# Fitting a minibinder to PhoU

The starting design is a 68-residue minibinder with three helices, rich in glutamate and aspartate early in the chain and in lysine toward the end. It has no reliably predicted position on its target, the phosphate-specific transport system accessory protein PhoU from Aquificota.

Target sequence: MLLLKRRLEEIRERLINMAELADRMIEQSVKAIIEHKKDYLKDIDSMERELDKMEVENETMIITTIARYQPEAKYLRILLMDLFVNRDLERIGDHAENIKEQAERIIDKPKLKEYIDLPVMTDITIGMVRDAVKSLETLDTELARDVIARDDKVDKLNEQIIRELYTYMVEDPKNIKVGIRLITVSSNLERVADIATNLAEEVIYMKEGKMLRHQEIDKD

Starting binder: MSLEEFFKLMEKEVEEDEEDDEDDKISDRYYLLLLKSLITGKPDLDFKRKAYKKYKKKMEKKKKKKKQ

Here is the predicted structure of the unmutated complex.
Amino acid sequence: MLLLKRRLEEIRERLINMAELADRMIEQSVKAIIEHKKDYLKDIDSMERELDKMEVENETMIITTIARYQPEAKYLRILLMDLFVNRDLERIGDHAENIKEQAERIIDKPKLKEYIDLPVMTDITIGMVRDAVKSLETLDTELARDVIARDDKVDKLNEQIIRELYTYMVEDPKNIKVGIRLITVSSNLERVADIATNLAEEVIYMKEGKMLRHQEIDKD
Amino acid sequence: MSLEEFFKLMEKEVEEDEEDDEDDKISDRYYLLLLKSLITGKPDLDFKRKAYKKYKKKMEKKKKKKKQ
Repeated sequence: MLLLKRRLEEIRERLINMAELADRMIEQSVKAIIEHKKDYLKDIDSMERELDKMEVENETMIITTIARYQPEAKYLRILLMDLFVNRDLERIGDHAENIKEQAERIIDKPKLKEYIDLPVMTDITIGMVRDAVKSLETLDTELARDVIARDDKVDKLNEQIIRELYTYMVEDPKNIKVGIRLITVSSNLERVADIATNLAEEVIYMKEGKMLRHQEIDKD
Repeated sequence: MSLEEFFKLMEKEVEEDEEDDEDDKISDRYYLLLLKSLITGKPDLDFKRKAYKKYKKKMEKKKKKKKQ
């Protein structure tokens, strides 16, 4: 019991650290685009390798914890959720790598415009990732619902960015390739926000499922 | 320029880019379809799922390369 609970806390800390690393990768990759400076990209490859290493180590730790302790259903659900979170954080890292790859190609060309909506979209998205994982740590369904609500703003910003880029591409065909690359950046951010929303939904399901089960038992 | 002429030009720019490999062109085709759906105002759930599946396949191919 005590050793299992210590392992659960350690896994949670590892997942929080992994989420923070993924958020830094996204933030730095977008900042490179906004400021038109390659220096923000220099550490992204090593951060991706660290994230990949964390994913493998976390998965192994979760699986061996299940095998060794054969936990009761309550703790098994937590550990299975941790496996989903671990995989989803690695997917967020893959999106961050895509953004970095686009950023490299965008910066090689003249700056298309000043980017007003992209920084706002990015800040909302990384906040959603951080808060989704934080809501898991505390089973805070109010925070999880707030994460879900923010997805609407990200979706609207994504559409707004893409429509604006369309006008630049129509005005000058030389802008088509950089336009596609910026659309790719915006769409990858929207995918990251979708993943954060799905994580928050799992937090709500896990706590409401527990509440529903307790209610049914108490009816006896 | 008409909307149809623009998308034909966009397809041309995607296919004729000498710096892009085939994986890059697959990605660009996906985002061309996304733009088309948004601008024409006719989102299609099957289209979104197909496009997302193609994107996901690309991401999993990159994961395989990294983990080896």

All structures and changes in binding described here come from computation, and none has been confirmed by measurement. Each candidate edits the binder and is compared with the reference, the best design up to that point.

## Sites across the binder's helices

Would K62R, in helix 3, be preferred over the reference for engaging the target? No, the two are predicted to bind about equally. Arginine preserves lysine's positive charge, and neither version settles into a dependable pose. The starting design remains the reference.

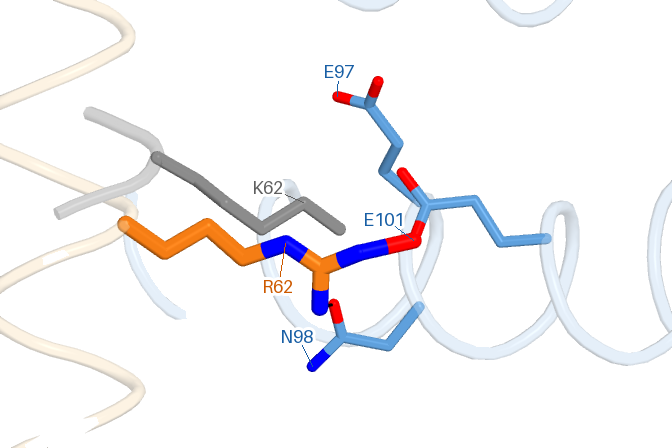
K62R near target E97, N98 and E101, with the old side chain gray, the new one orange and target residues blue. The close-ups each come from a single predicted structure, whose polar contacts are dashed; the discussion ignores those that don't recur across predictions.

Is F6Y, in helix 1, an upgrade? No, it is a predicted downgrade, and it is dropped. Tyrosine adds a hydroxyl to the aromatic ring, but with both poses uncertain, no contact can explain the loss.

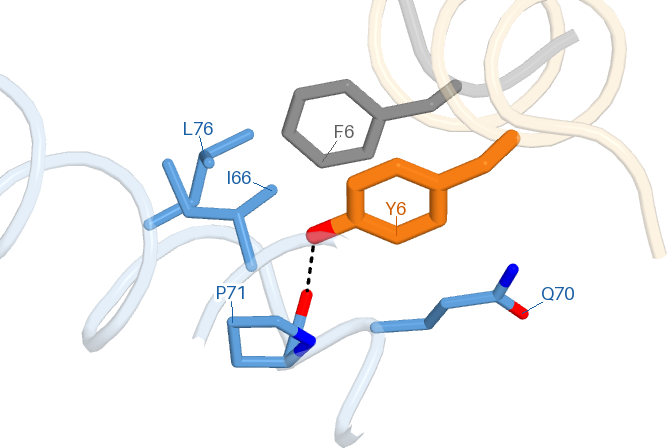
F6Y with target I66, Q70, P71 and L76, the old binder overlaid on the new pose.

Does Y55I, in helix 3, give the target a stronger partner? No, a roughly equivalent one in the prediction. Exchanging the ring for a branched aliphatic side chain leaves the binder's placement unresolved, so Y55 stays.

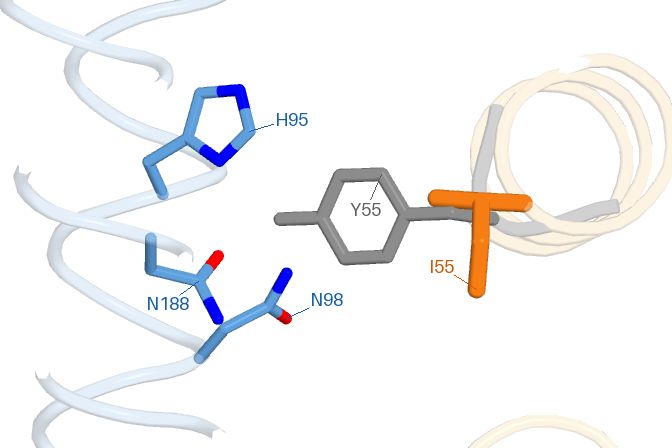
Y55I with target H95, N98 and N188.

How does binding respond to Y31F together with L38A, both in helix 2? It is predicted to be impaired. One edit removes a hydroxyl and the other trims a hydrophobic side chain. There is still no trustworthy pose, the effects cannot be separated, and neither edit is kept.

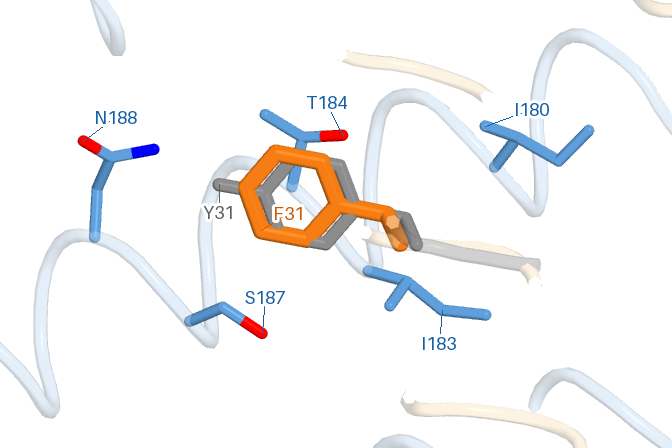
Y31F with target I180, I183, T184, S187 and N188.

## The loop and the start of helix 3

Suppose P43Y is swapped into the loop before helix 3. Would that be an upgrade? Yes, a predicted upgrade, and it becomes the reference. The previously unplaced binder now has a pose, in which its Y43 grazes target E159. So light a contact hardly explains the gain. Removing proline's backbone constraint may also let the loop arrange the helices more favorably.

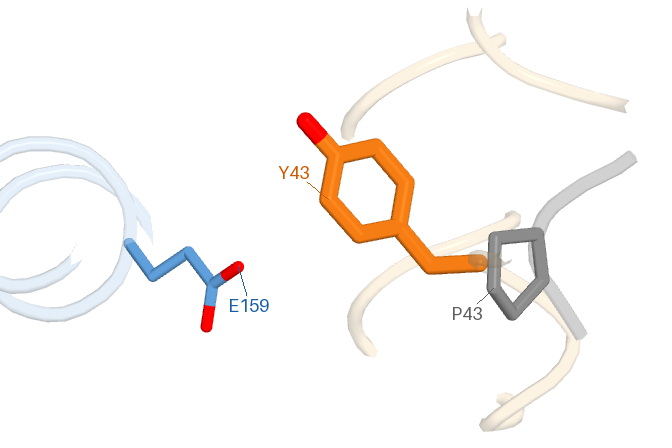
P43Y with target E159.

What is the expected affinity change for L45K, in helix 3? An increase, so the edit is carried forward. Leucine rests against target Q215, whereas lysine has no persistent partner. No new contact at this site accounts for the result, though a charged side chain may be more comfortable than leucine if the position is largely exposed to water.

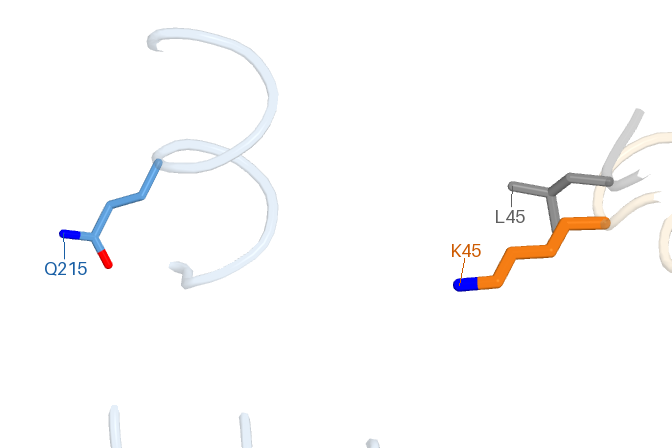
L45K with target Q215.

## Helix 2 and the contacts around it

Would D28V, in helix 2, be preferred over the reference? No, the reference is predicted to bind far better. Binder D28 forms a salt bridge with target K177 and lies against target I180. With valine, the whole pose becomes uncertain, suggesting that the charge pair helps locate the binder. D28 stays.

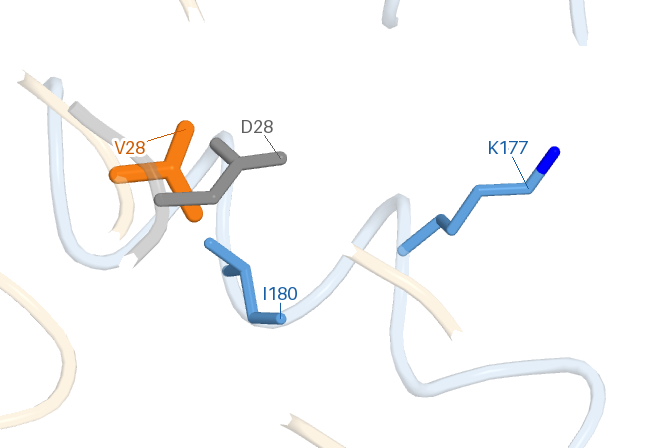
D28V with target K177 and I180.

Is D28N an upgrade? No, a predicted downgrade, and it is set aside. Asparagine has nearly the shape of aspartate and still touches target I180, but it is neutral and loses the bridge to target K177. Binder K48 also loses its bridge to target E190. This close substitution suggests that the negative charge itself matters.

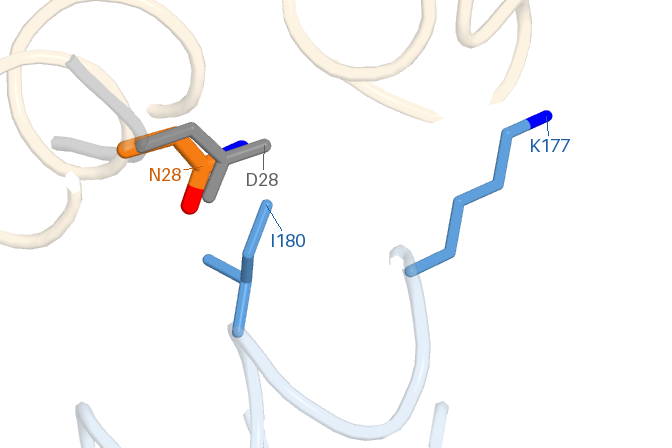
D28N with target K177 and I180.

Does D28L combined with Y31E, also in helix 2, give the target a stronger partner? No, a much weaker one in the prediction, and both edits are discarded. Leucine keeps the contact with target I180 but cannot pair with K177. Binder Y31 packs against target I183, T184 and S187 and hydrogen-bonds to N188. Glutamate instead touches target T184, hydrogen-bonds to S187 and forms a salt bridge with R191.

Binder L35 also leaves target Y166, and binder Y43 leaves target E159. The new polar contacts apparently fail to repay these losses, although the cost cannot be divided between the edits.

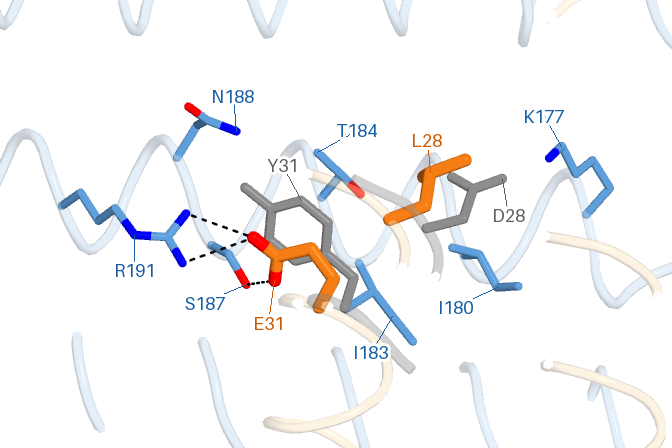
D28L and Y31E with target K177, I180, I183, T184, S187, N188 and R191.

How does binding respond to K48T, in helix 3? It is predicted to be severely impaired, so lysine stays. Binder K48 reaches target E190 to make a salt bridge, while the short, neutral threonine finds no lasting partner. Binder Y43 loses its contact with target E159 as well. Reach and positive charge both seem useful here.

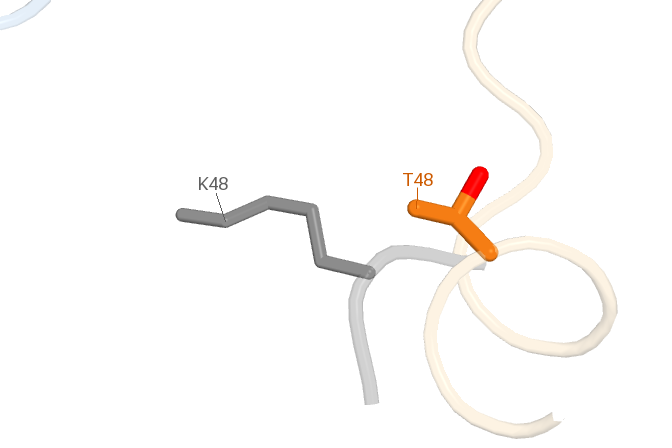
K48T with the old binder overlaid on the new pose and no target residue near enough to draw.

Suppose L38V is swapped into helix 2. Would that be an upgrade? Yes, a predicted upgrade, and it joins the reference. Leucine packs against target E159, I162 and R163. Valine gives up E159 but keeps the others, including the backbone hydrogen bond to R163. Meanwhile binder I39 comes against target R163, and binder K48 gains a salt bridge with target D155. The smaller side chain may let its neighbors settle closer.

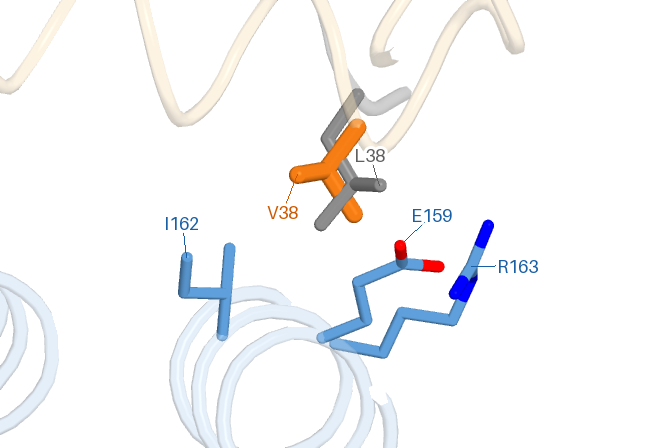
L38V with target E159, I162 and R163.

What is the expected affinity change for M10F, in helix 1? A decrease, so methionine is retained. Both side chains pack against target M169, I176 and I180, and the contacts alone do not explain the difference. Flexible methionine may fit this hydrophobic patch better than a rigid ring.

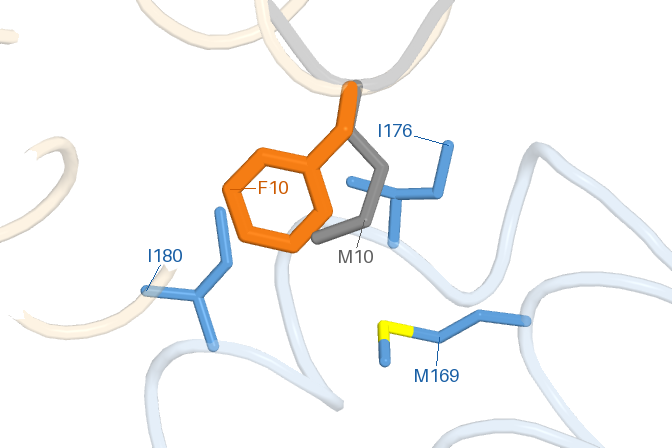
M10F with target M169, I176 and I180.

Would L35H, in helix 2, be preferred over the reference? No, the reference is predicted to bind far better and stays in place. Binder L35 sits against target I162, Y166 and I183. Histidine touches these and target M169 too. Binder D17 and K63 gain salt bridges with target R181 and D94 respectively, and binder V38 reaches target E159.

However, binder Y31 comes away from target I183, and binder Y43 loses a hydrogen bond to target N158. Burying a polar ring among hydrophobic side chains probably costs more than the added contacts return.

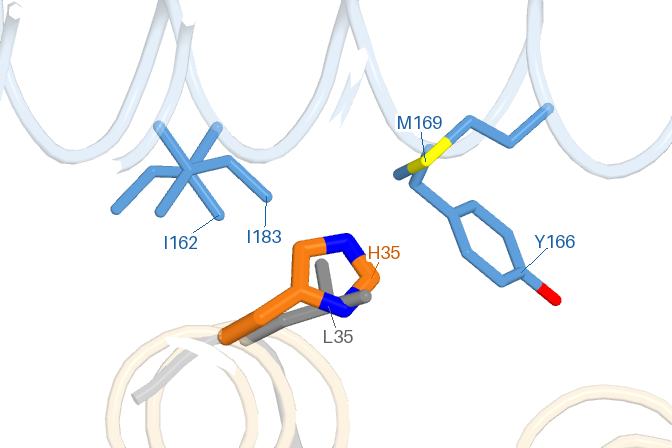
L35H with target I162, Y166, M169 and I183.

Is K48G, in helix 3, an upgrade? No, a predicted downgrade, and it is not kept. Lysine's bridges to target D155 and E190 disappear, and glycine only brushes target R191. Binder Y43 also loses its hydrogen bond to target N158. Binder K45 picks up bridges to target D151 and D155, and binder L34 meets target I162, which may soften the loss. As with threonine, the result suggests that this acidic patch favors a positive charge at position 48.

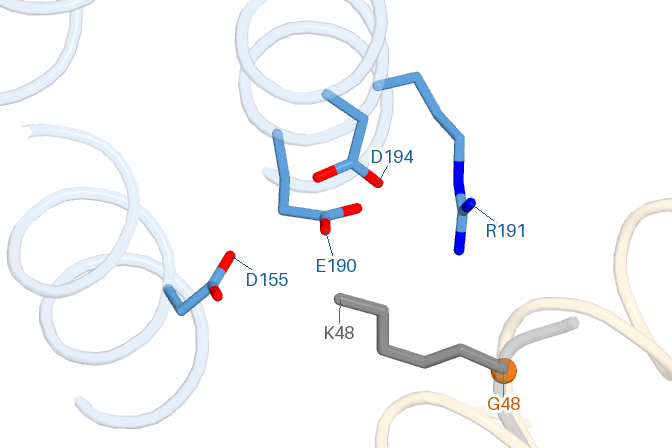
K48G with target D155, E190, R191 and D194.

Does L35A, in helix 2, give the target a stronger partner? No, a weaker one in the prediction, so leucine remains. Alanine loses target Y166 and scarcely reaches I162 and I183. Binder V38 gains target E159, but binder Y31 and I39 lose their packing on target I183 and R163 respectively, and the hydrogen bond from binder Y43 to target N158 goes. Taken with histidine, this suggests that the site needs both bulk and nonpolar character.

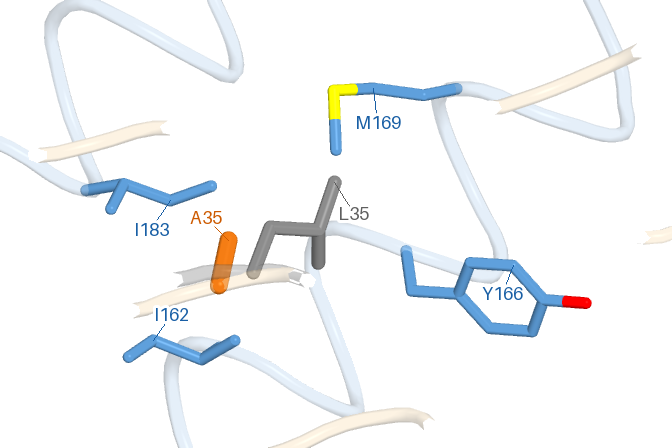
L35A with target I162, Y166, M169 and I183.

## The flanking helices

How does binding respond to K67R, near the tip of helix 3? It is predicted to be essentially unchanged. Lysine has no steady partner in the reference, while arginine forms salt bridges with target D52 and E90, and binder K63 gains one with target D94. Such peripheral pairs may be worth little because water competes for the charges. The edit is not adopted.

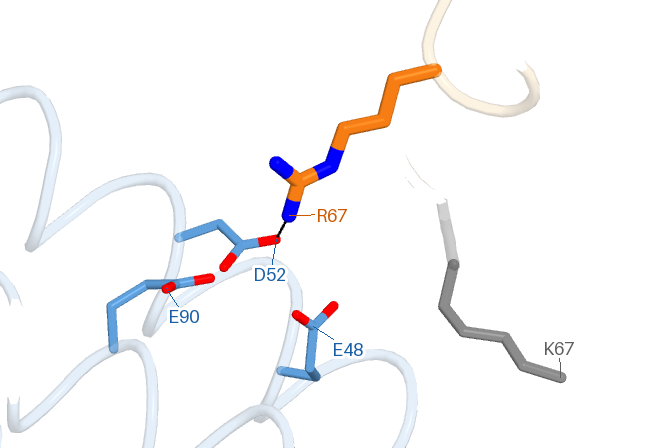
K67R with target E48, D52 and E90, the old binder overlaid on the new pose.

Suppose L3K and F6N are swapped into helix 1 together. Would that be an upgrade? Yes, a predicted upgrade, and both are kept. Binder L3 packs against target Y166, which lysine only skims. Binder F6 covers target Y166, M169, V170 and I176, whereas asparagine hydrogen-bonds to Y166 and keeps the V170 contact.

Binder F7 and M10 now pack against target Y166. In exchange, M10 leaves target I180, binder D17 stops packing against target K177, and binder K48 loses its bridge to target D155. The helix may seat better around the target's tyrosine, but neither edit can be credited alone.

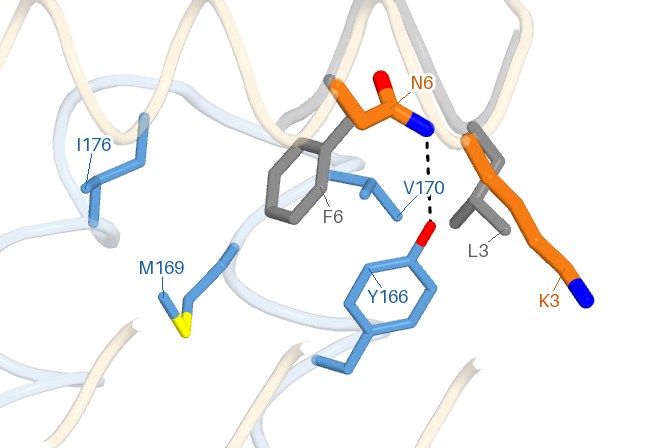
L3K and F6N with target Y166, M169, V170 and I176.

## The assembled interface

The best design overall carries L3K, F6N, L38V, P43Y and L45K. It is predicted to bind far better than the start, with a confidently modelled interface.

Final binder: MSKEENFKLMEKEVEEDEEDDEDDKISDRYYLLLLKSVITGKYDKDFKRKAYKKYKKKMEKKKKKKKQ

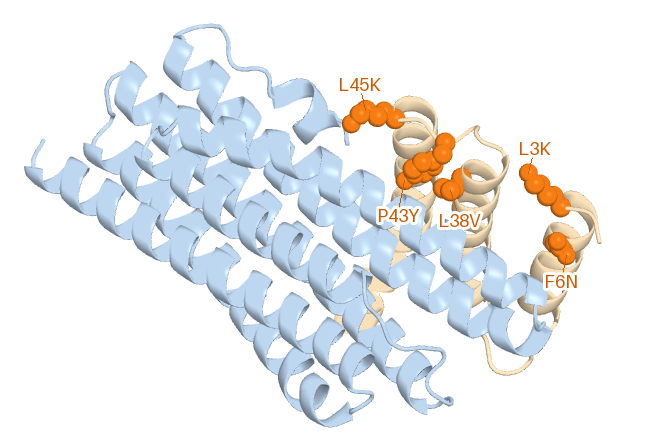
The whole final complex, with the target pale blue, the binder pale orange and side chains that differ from the start as orange spheres.

The predictions favor a hydrophobic core fitted to target I162, Y166, M169, I176 and I183. On the binder, that means leucine at 35, flexible methionine at 10 and compact valine at 38, supported by F7, L9 and I39. Binder Y31 extends the packing and hydrogen-bonds to target N188, though it is never edited alone. At the margins, the predictions favor tyrosine over proline at binder position 43, lysine over leucine at 45, and K3 with N6 as a pair.

Around this core, the predictions favor an acidic side chain at binder position 28, facing target K177, and a long, positive one at 48, facing target E190 and D194. Binder D17, D20, D24, K63, K66 and K67 make further salt bridges in the final model, but their individual value is not established.

The changes to avoid, on these predictions, are removing the charge at 28 or 48, putting a polar or very small residue at 35, and placing a rigid ring at 10. Extra contacts are no guarantee of better predicted binding: the target appears to favor side chains that suit their own site while leaving their neighbors well seated.